Antibody substitutions against a polymerase beta nucleotidyltransferase domain-containing protein

Target sequence (residues cited without a prefix): MKDDLRREIESALREENFTLVKIILFGSRARGNHTSESDWDILIVVKEQLSPVKKRDIWLKIYRALHRKFPGNSFDIIIKSEQEFESEKSVVNTISSEAMKEGILL

Starting antibody Fv (heavy chain H:, light chain L:, each numbered sequentially): VH: EVQLVESGGDLVKPGGSLKLSCAASGFTFRDYYMSWVRQTPDKRLEWVATIYKGSNVGYYPDTVKGRFTISRDNAKNTLYLQMSSLKSEDTAMYYCTRSTYLKSPGSKQFSYWGQGTSVTVSS VL: NIMMTQSPSSLAVSAGEKVTMNCKSSQSLPDFGPGKQPLAWYQQKPGQSPKLLIYWVSSRYSGVPDRFTGSGSGTDFTLTISSVQTEDLAVYYCHQFDPNFLFTFGGGTKLEIK

Backbone model:
């Protein structure tokens, strides 16, 4: 399933001319204390700067792709530019820092 | 049973500060997004802030950004709203809500609300 | 920002009558699948907190009677009460949510029973 997640996300990003930097699974599924009902908490880092409109559009494309491929799963998808990720990953109480602390690279 | 109990509402002067609390029970608090929604005297509902699950990362509308800070203490199952530079238009009943932000078909936004705590900003 | 406009602002009907109230968004809401747009309805009875009534346009929340029906798409959404009961006296709010964490509510429709 993790390899299929990466493929779907990478494909959606490529179609929109975004450059995938990394995908980080975090939260309970990365910690290993999840249930079958637990969210897939996914941080997607792309090279390009993101306007709010572009972020919404690619978010929707990825959401649709994952829902179609993996029905019955719940995804919490967060998209950040590389610049945002690098500036935040060492700042306490950010999504990027939580992903760095407990995340699994996909 | 899910319960949300707000407290800390008060009468304050313009420019003042106030911290609201919301005690949560009946669910695994750290696994949920939480929000504050306010109801002004004319009965309009306004979203005020949302906090990510398991973190203190908050999101705000422009009307309160820079003045309000949402936070949580997962060990105490408590949500907070720190308000500063208060204005008369901040007068409202403040509700604590359990929320989910766009996860999957079937996700329910603001499915549980507390009873509210009243904030009045007046000279 | 997506603005939500509700109409009418108030109405009064007799028990047993059909009621229709409208909610219009300033932009088309995103489609997450067949009939799945991020639009909800809340009911607030006098002296109470709002309660979730309808989510994802047409899905009734647990315990909501069959007389409540949500419908619509794009920018135009409707809440219908097929046979109004006296306990339905409330203000009804529509609400939209999107992936940029921008939540907005309509101004409400006050339903009174004659």
């Amino acid at each position: 399933m993790k390899d299929d997640l990466r493929r779907e996300i990478e494909s959606a990003l490529r179609e929109e001319n975004f450059t995938l930097v990394k995908i980080i699974l975090f939260g309970s599924r990365a910690r290993g204390n999840h249930t079958s009902e637990s969210d897939w908490d996914i941080l997607i880092v792309v090279k390009e700067q993101l306007s709010p409109v572009k972020k919404r559009d690619i978010w929707l494309k990825i959401y649709r792709a994952l829902h179609r491929k993996f029905p019955g799963n719940s995804f919490d998808i967060i998209i950040k530019s590389e610049q945002e990720f690098e500036s935040e990953k060492s700042v306490v109480n950010t999504i990027s820092s939580e992903a760095m602390k407990e995340g699994i690279l996909l | 049973e899910v319960q949300l109990v707000e407290s800390g509402g008060d009468l304050v002067k313009p420019g003042g500060s106030l911290k609201l609390s919301c005690a949560a029970s009946g669910f695994t608090f750290r696994d949920y997004y939480m929000s504050w929604v306010r109801q002004t005297p004319d009965k309009r509902l306004e979203w005020v802030a949302t906090i990510y699950k398991g973190s203190n990362v908050g999101y705000y509308p422009d009307t309160v950004k820079g003045r309000f800070t949402i936070s949580r203490d997962n060990a105490k199952n408590t949500l907070y709203l720190q308000m500063s530079s208060l204005k008369s238009e901040d007068t409202a009943m403040y509700y604590c809500t359990r929320s989910t932000y766009l996860k999957s078909p079937g996700s329910k936004q603001f499915s549980y609300w507390g009873q509210g705590t009243s904030v009045t900003v007046s000279s | 920002n997506i603005m939500m406009t509700q109409s009418p602002s108030s109405l009064a009907v007799s028990a047993g009558e059909k009621v229709t109230m409208n909610c219009k968004s300033s932009q088309s809401l995103p489609d997450f699948g067949p009939g799945k747009q991020p639009l909800a309805w809340y009911q607030q009875k006098p002296g109470q907190s709002p309660k979730l009534l309808i989510y994802w346009v047409s899905s009734r929340y647990s315990g909501v009677p069959d007389r409540f029906t949500g419908s619509g798409s794009g920018t135009d959404f409707t809440l219908t009460i097929s046979s109004v009961q006296t306990e339905d006296l409330a203000v009804y709010y529509c609400h939209q949510f999107d992936p940029n964490f921008l939540f907005t509510f309509g101004g409400g429709t006050k339903l009174e029973i004659k």

Every structure and binding outcome described here is computed, not measured.

1. H:Tyr52 rests against target Ile78 and Ile95, H:Ser104 contacts Tyr63 and Ser74, and L:Asn100 touches Arg56. How would you describe the combined impact of H:p.Tyr52Glu, H:p.Ser104Lys and L:p.Asn100Asp on binding? Negative, the prediction suggests. No reliable pose emerges. Glutamate at H:52 may be repelled by nearby target Asp41 and Asp76, but no substitution can be blamed individually.

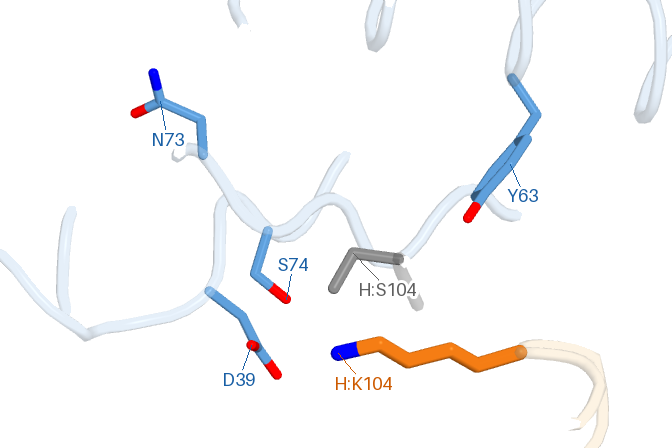
H:p.Ser104Lys is overlaid on the earlier pose, with the old side chain gray, the new one orange, and target Asp39, Tyr63, Asn73 and Ser74 blue. Dashes in these pictures mark polar contacts in a single prediction; only those that persist from model to model count as bonds in the text.

2. H:Arg30 lies near the similarly charged target Arg31, H:Lys53 forms salt bridges with Asp39, Asp41 and Asp76, and H:Lys103 pairs with Asp39. Should H:p.Arg30Tyr, H:p.Lys53Arg and H:p.Lys103Trp go into the affinity-maturation round? No; together they are predicted to undermine binding. The new contacts are uncertain. Tryptophan removes a charge facing Asp39, and arginine may fit the aspartate cluster less well than lysine.

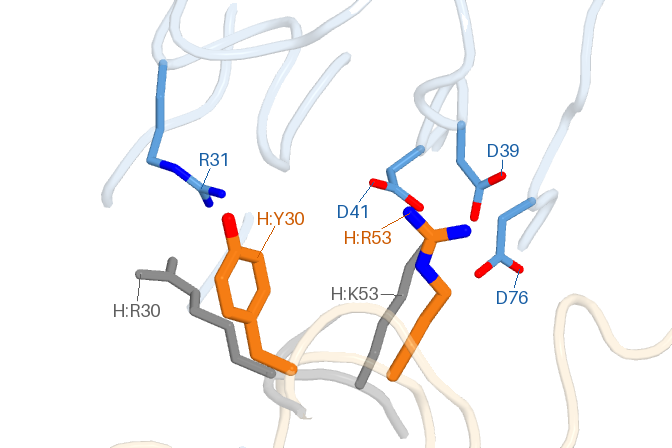
H:p.Lys53Arg and H:p.Arg30Tyr are overlaid on the earlier pose beside target Arg31, Asp39, Asp41 and Asp76.

3. H:p.Arg30Lys, H:p.Lys53Asp and H:p.Pro105Gln replace residues facing target Arg31, the aspartate cluster and His67, respectively. Is it true, as my colleague thinks, that this variant binds more poorly than the running best? Yes, the prediction agrees. The antibody cannot be placed with confidence. Reversing the charge at H:53 is the likeliest cause, though the other substitutions may contribute.

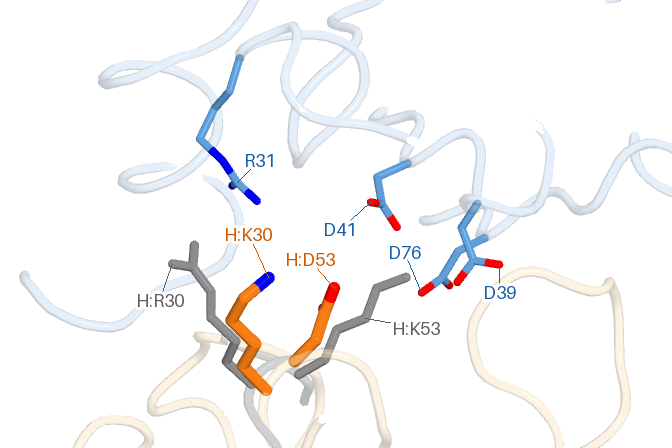
H:p.Lys53Asp and H:p.Arg30Lys are superimposed on the earlier pose near target Arg31, Asp39, Asp41 and Asp76.

4. Does H:p.Lys53Glu alone, replacing the CDR-H2 lysine that bridges the target aspartates, strengthen binding? No, predicted binding gets weaker. No dependable pose results, probably because a carboxylate among other carboxylates turns attraction into repulsion.

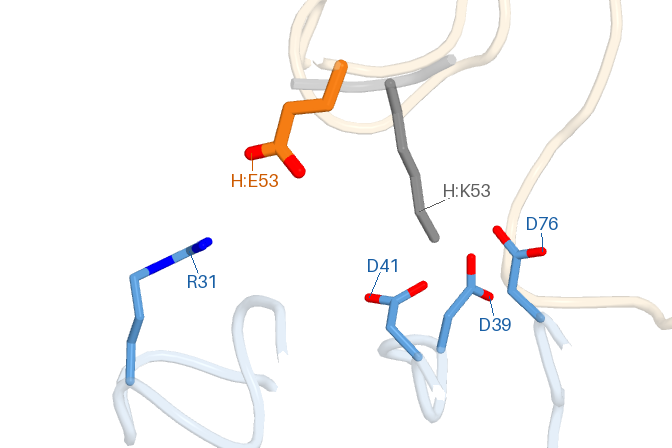
H:p.Lys53Glu is overlaid on the earlier pose with target Arg31, Asp39, Asp41 and Asp76.

5. H:Lys53 and H:Lys103 both pair with target Asp39, while L:Pro30 grazes Leu60. What impact do H:p.Lys53Tyr, H:p.Lys103Asn and L:p.Pro30Gln have on binding? A negative one is expected. The binding geometry is unresolved, but neutral replacements for the lysines cannot form salt bridges, which plausibly leaves the acidic patch without partners.

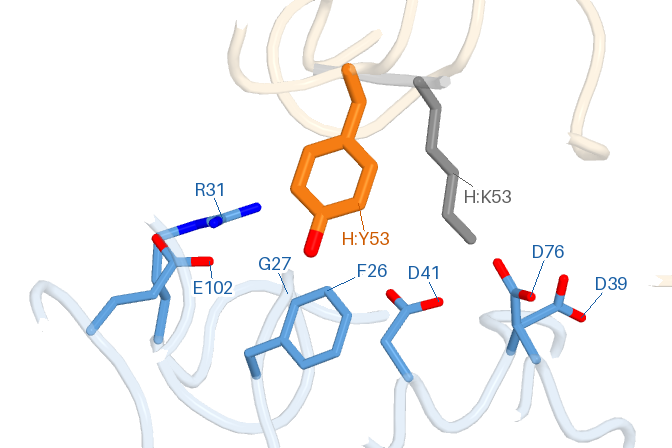
H:p.Lys53Tyr appears with target residues including Phe26, Asp39, Asp41 and Asp76.

6. H:Ser55 in CDR-H2 only brushes target Ile95 and Glu98. Should H:p.Ser55Glu go into affinity maturation? No; it is modelled to weaken binding. No convincing pose is found, and repulsion between the new glutamate and Glu98 is a reasonable explanation.

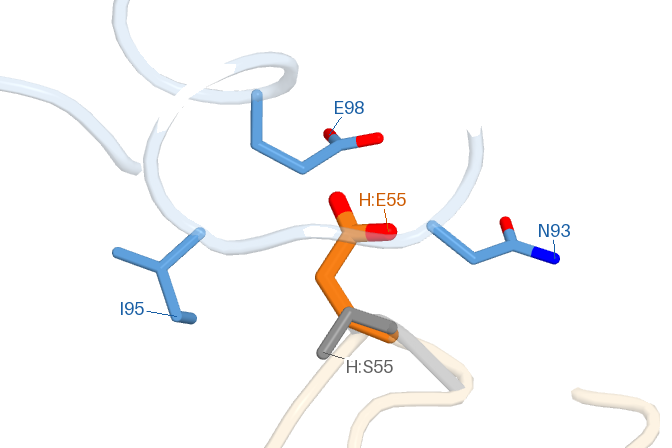
H:p.Ser55Glu is superimposed on the earlier pose beside target Asn93, Ile95 and Glu98.

7. H:p.Tyr52Arg replaces the CDR-H2 ring lying against target Ile78 and Ile95. Is my colleague right that this variant binds more poorly than the running best, still the starting design? No, it is predicted to bind more strongly, and it becomes the running best. H:Arg52 forms salt bridges with Asp41 and Asp76 while resting against Phe26 and Ile95. Nearby, H:Ser55 gains a hydrogen bond to Glu98. Arginine probably suits this mixed surface because its long stem covers hydrophobic residues while its charged tip reaches the acids.

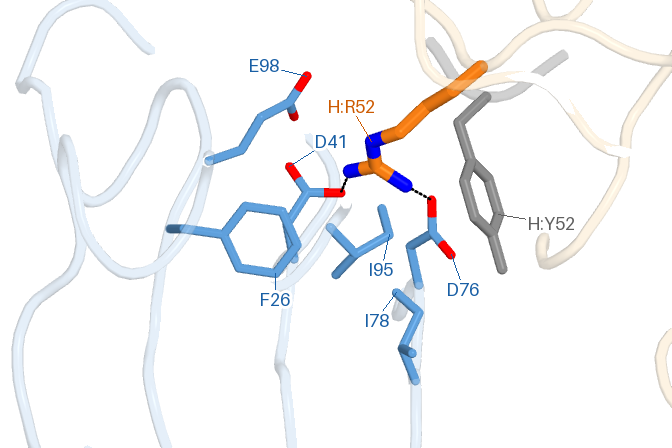
H:p.Tyr52Arg is shown among target Phe26, Asp41, Asp76, Ile78, Ile95 and Glu98.

8. H:Arg52 now bridges target Asp41 and Asp76, while H:Ser104 in CDR-H3 skims Tyr63 and His67. Do H:p.Arg52Ala and H:p.Ser104Met strengthen binding? No, computed binding gets far weaker. The complex has no trustworthy pose. Alanine lacks arginine's charge and reach, a likely cause, although methionine's effect is not separated out.

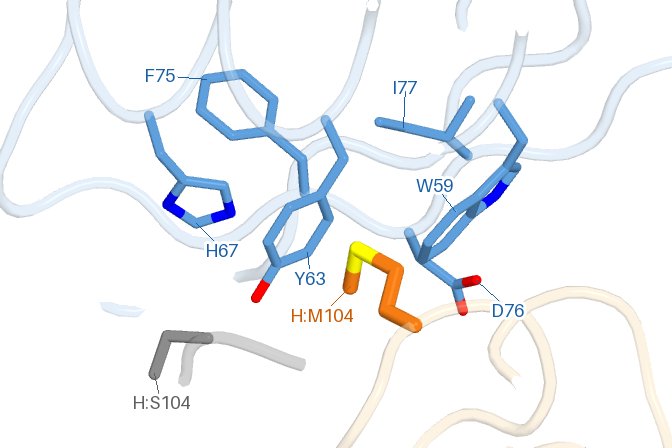
H:p.Ser104Met is overlaid on the earlier pose near target residues including Trp59, Tyr63 and His67.

9. H:p.Arg52Asn replaces the same aspartate-bridging arginine, and L:p.Phe101Tyr alters a CDR-L3 ring lying against target Arg56. How would you describe their impact on binding? Strongly negative, by prediction. The new contacts cannot be assigned. Asparagine is polar but short and neutral, so the loss again suggests that H:52 needs length and positive charge, though the tyrosine may also matter.

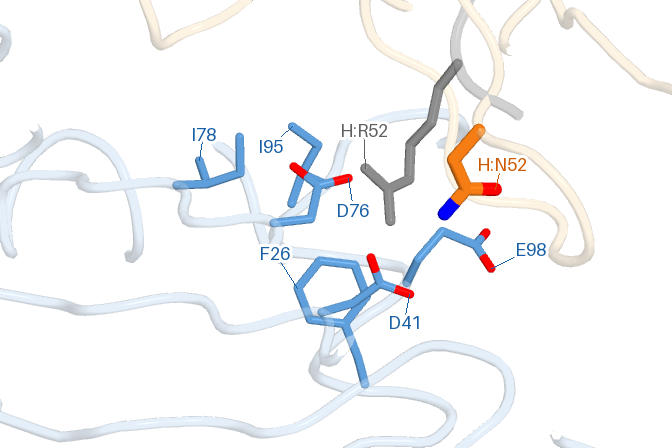
H:p.Arg52Asn appears with target residues including Phe26, Asp41, Asp76 and Ile95.

10. H:Asn56 grazes target Asn93; H:Val57 lies against Asn93, Thr94, Ile95 and Glu98; and H:Lys103 contacts Asp39 and Tyr63. Should H:p.Asn56Pro, H:p.Val57Glu and H:p.Lys103Arg advance to affinity maturation? No; they are expected to undermine binding. The pose shifts and proline settles against Asn93, but glutamate only brushes Ile95 and arginine only skims Tyr63, His67 and Ser74. Some light-chain packing also disappears. Trading valine's hydrophobic contacts for an acid near Glu98 may explain part of the loss.

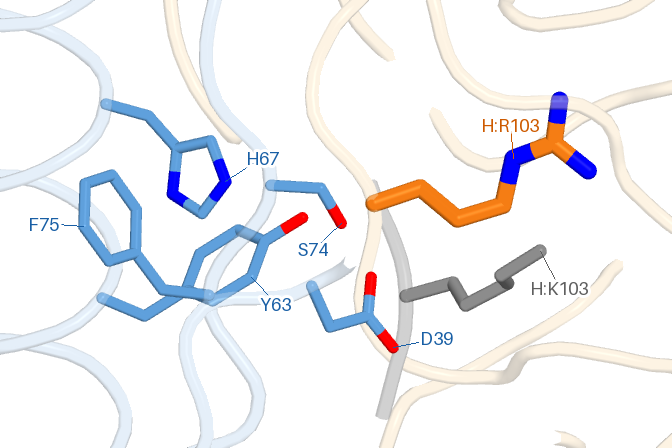
H:p.Lys103Arg is shown with target Asp39, Tyr63, His67, Ser74 and Phe75.

11. H:Ser55 hydrogen-bonds to target Glu98, L:Phe32 sits against Trp59, Leu60 and Tyr63, and L:Pro99 touches Trp59. My colleague expects H:p.Ser55Ile, L:p.Phe32Tyr and L:p.Pro99Phe to give poorer binding than the running best; do you agree? No, modelled binding is stronger, and all three carry forward. In a shifted pose, isoleucine lies against Ile95 and Glu98, tyrosine keeps the old ring's partners, and phenylalanine reaches Arg56 as well as Trp59. H:Lys103 gains a salt bridge to Glu37, while H:Val57 loses some packing. Broader hydrophobic coverage probably helps, but the credit belongs to the set.

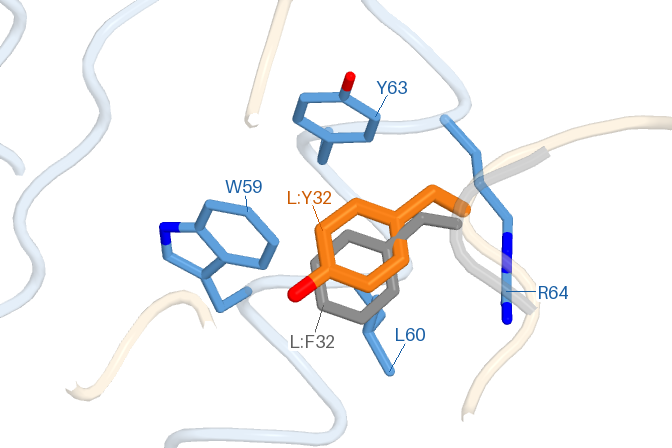
L:p.Phe32Tyr appears beside target Trp59, Leu60, Tyr63 and Arg64.

12. H:Lys53 still bridges target Asp39, Asp41 and Asp76, now with H:Arg52 alongside. Does H:p.Lys53Leu strengthen binding? No, predicted binding gets much weaker. No reliable pose remains. Leucine offers hydrocarbon where the target presents charge, and the neighbouring arginine apparently cannot compensate.

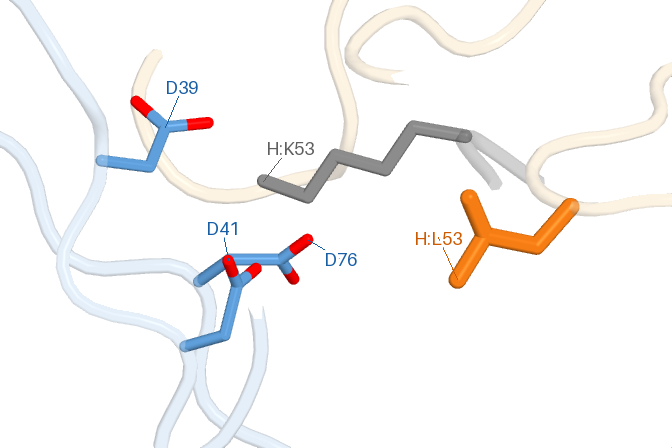
H:p.Lys53Leu is overlaid on the earlier pose with target Asp39, Asp41 and Asp76.

13. Neither H:Tyr32 in CDR-H1 nor L:Gly33 in CDR-L1 contacts the target consistently. What is the impact of H:p.Tyr32His with L:p.Gly33Glu on binding? Negative, as computed. Neither replacement makes a lasting contact. Elsewhere, H:Tyr101 gains hydrogen bonds to Trp59 and the Ile77 backbone, while H:Lys103 loses its bridge to Glu37. These mixed changes do not clearly explain the result.

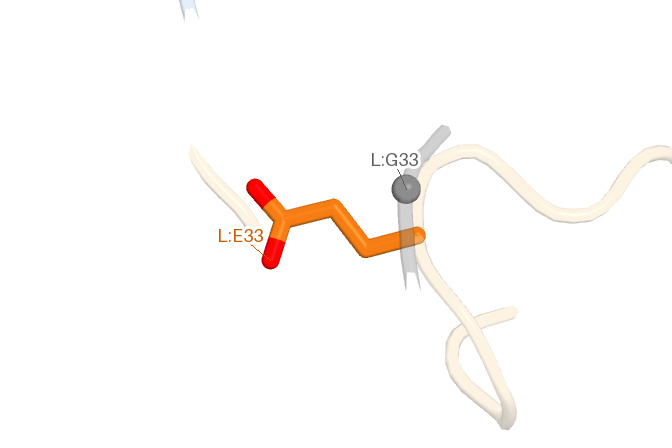
L:p.Gly33Glu is shown with no target residue near enough to draw.

14. H:Asp31 in CDR-H1 forms a salt bridge with target Arg31, while H:Phe110 in CDR-H3 has no regular target partner. Should H:p.Asp31Ser and H:p.Phe110Glu go into the affinity-maturation round? Yes; together they are predicted to boost binding, and both join the running best. Neither new residue engages the target steadily. H:Lys103 switches its salt bridge from Glu37 to Asp39, and L:Pro30 gains packing against Leu60. The benefit may be indirect, and the contacts leave its cause unclear.

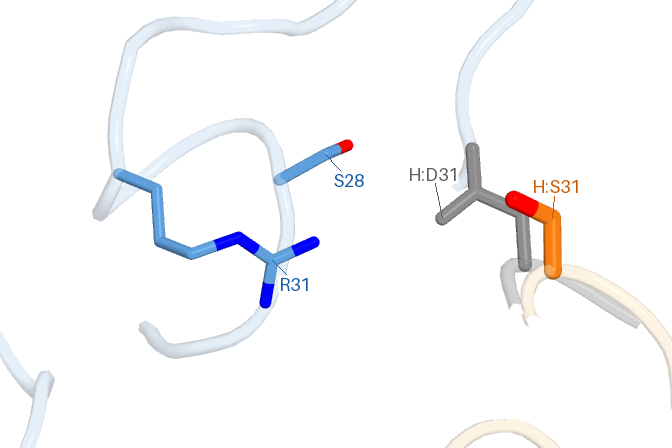
H:p.Asp31Ser appears with target Ser28 and Arg31.

15. L:Tyr32 rests against target Trp59, Leu60 and Tyr63, and L:Asp98 grazes Arg56. Is it true, as my colleague thinks, that the variant with L:p.Tyr32Trp and L:p.Asp98Gly binds more poorly than the running best? Yes, according to the prediction. Tryptophan keeps Leu60 and Tyr63 but trades Trp59 for Arg64, while glycine merely brushes Leu60. L:Phe99 also loses Trp59, so reduced packing on that target ring may be responsible.

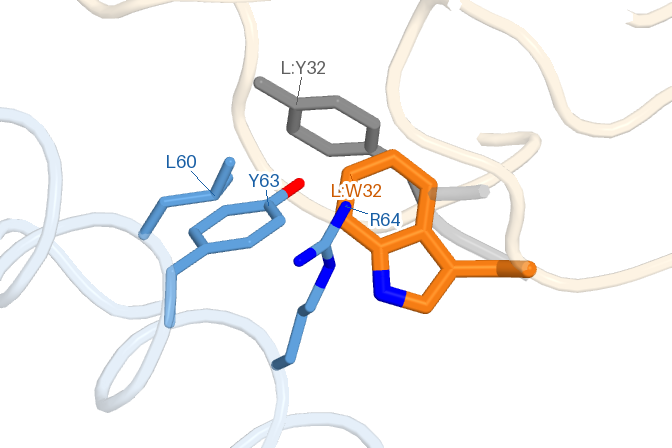
L:p.Tyr32Trp is shown near target Leu60, Tyr63 and Arg64, with the old binder overlaid on the new pose.

The overall best is variant 14, predicted to bind far better than the start, with a confidently modelled interface. It carries H:p.Asp31Ser, H:p.Tyr52Arg, H:p.Ser55Ile, H:p.Phe110Glu, L:p.Phe32Tyr and L:p.Pro99Phe.

Final sequence: VH: EVQLVESGGDLVKPGGSLKLSCAASGFTFRSYYMSWVRQTPDKRLEWVATIRKGINVGYYPDTVKGRFTISRDNAKNTLYLQMSSLKSEDTAMYYCTRSTYLKSPGSKQESYWGQGTSVTVSS VL: NIMMTQSPSSLAVSAGEKVTMNCKSSQSLPDYGPGKQPLAWYQQKPGQSPKLLIYWVSSRYSGVPDRFTGSGSGTDFTLTISSVQTEDLAVYYCHQFDFNFLFTFGGGTKLEIK

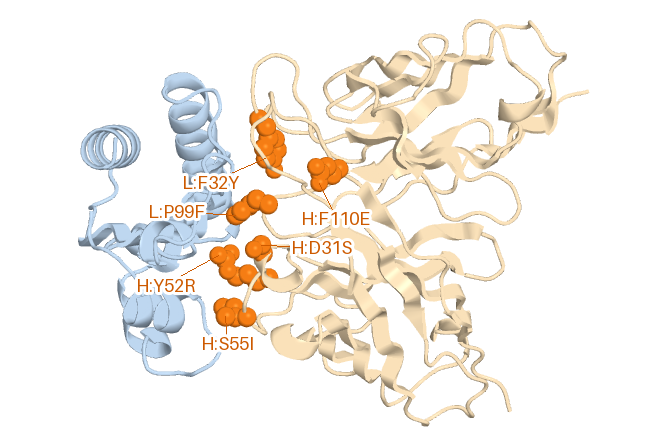
The whole final complex shows the target pale blue, the binder pale orange, and side chains that differ from the start as orange spheres.

Against this target, the predictions most clearly favor long, positive side chains facing Asp39, Asp41 and Asp76: arginine at H:52 and lysine at H:53, supported by H:Lys103. On evidence from combined substitutions, they also favor hydrophobic residues at H:55 and H:57 beside Thr94 and Ile95, and aromatic rings at L:32 and L:99 that stay against Trp59. They disfavor neutral or acidic residues at H:52 and H:53, acids near Glu98, and changes that draw the light chain's rings away from Trp59.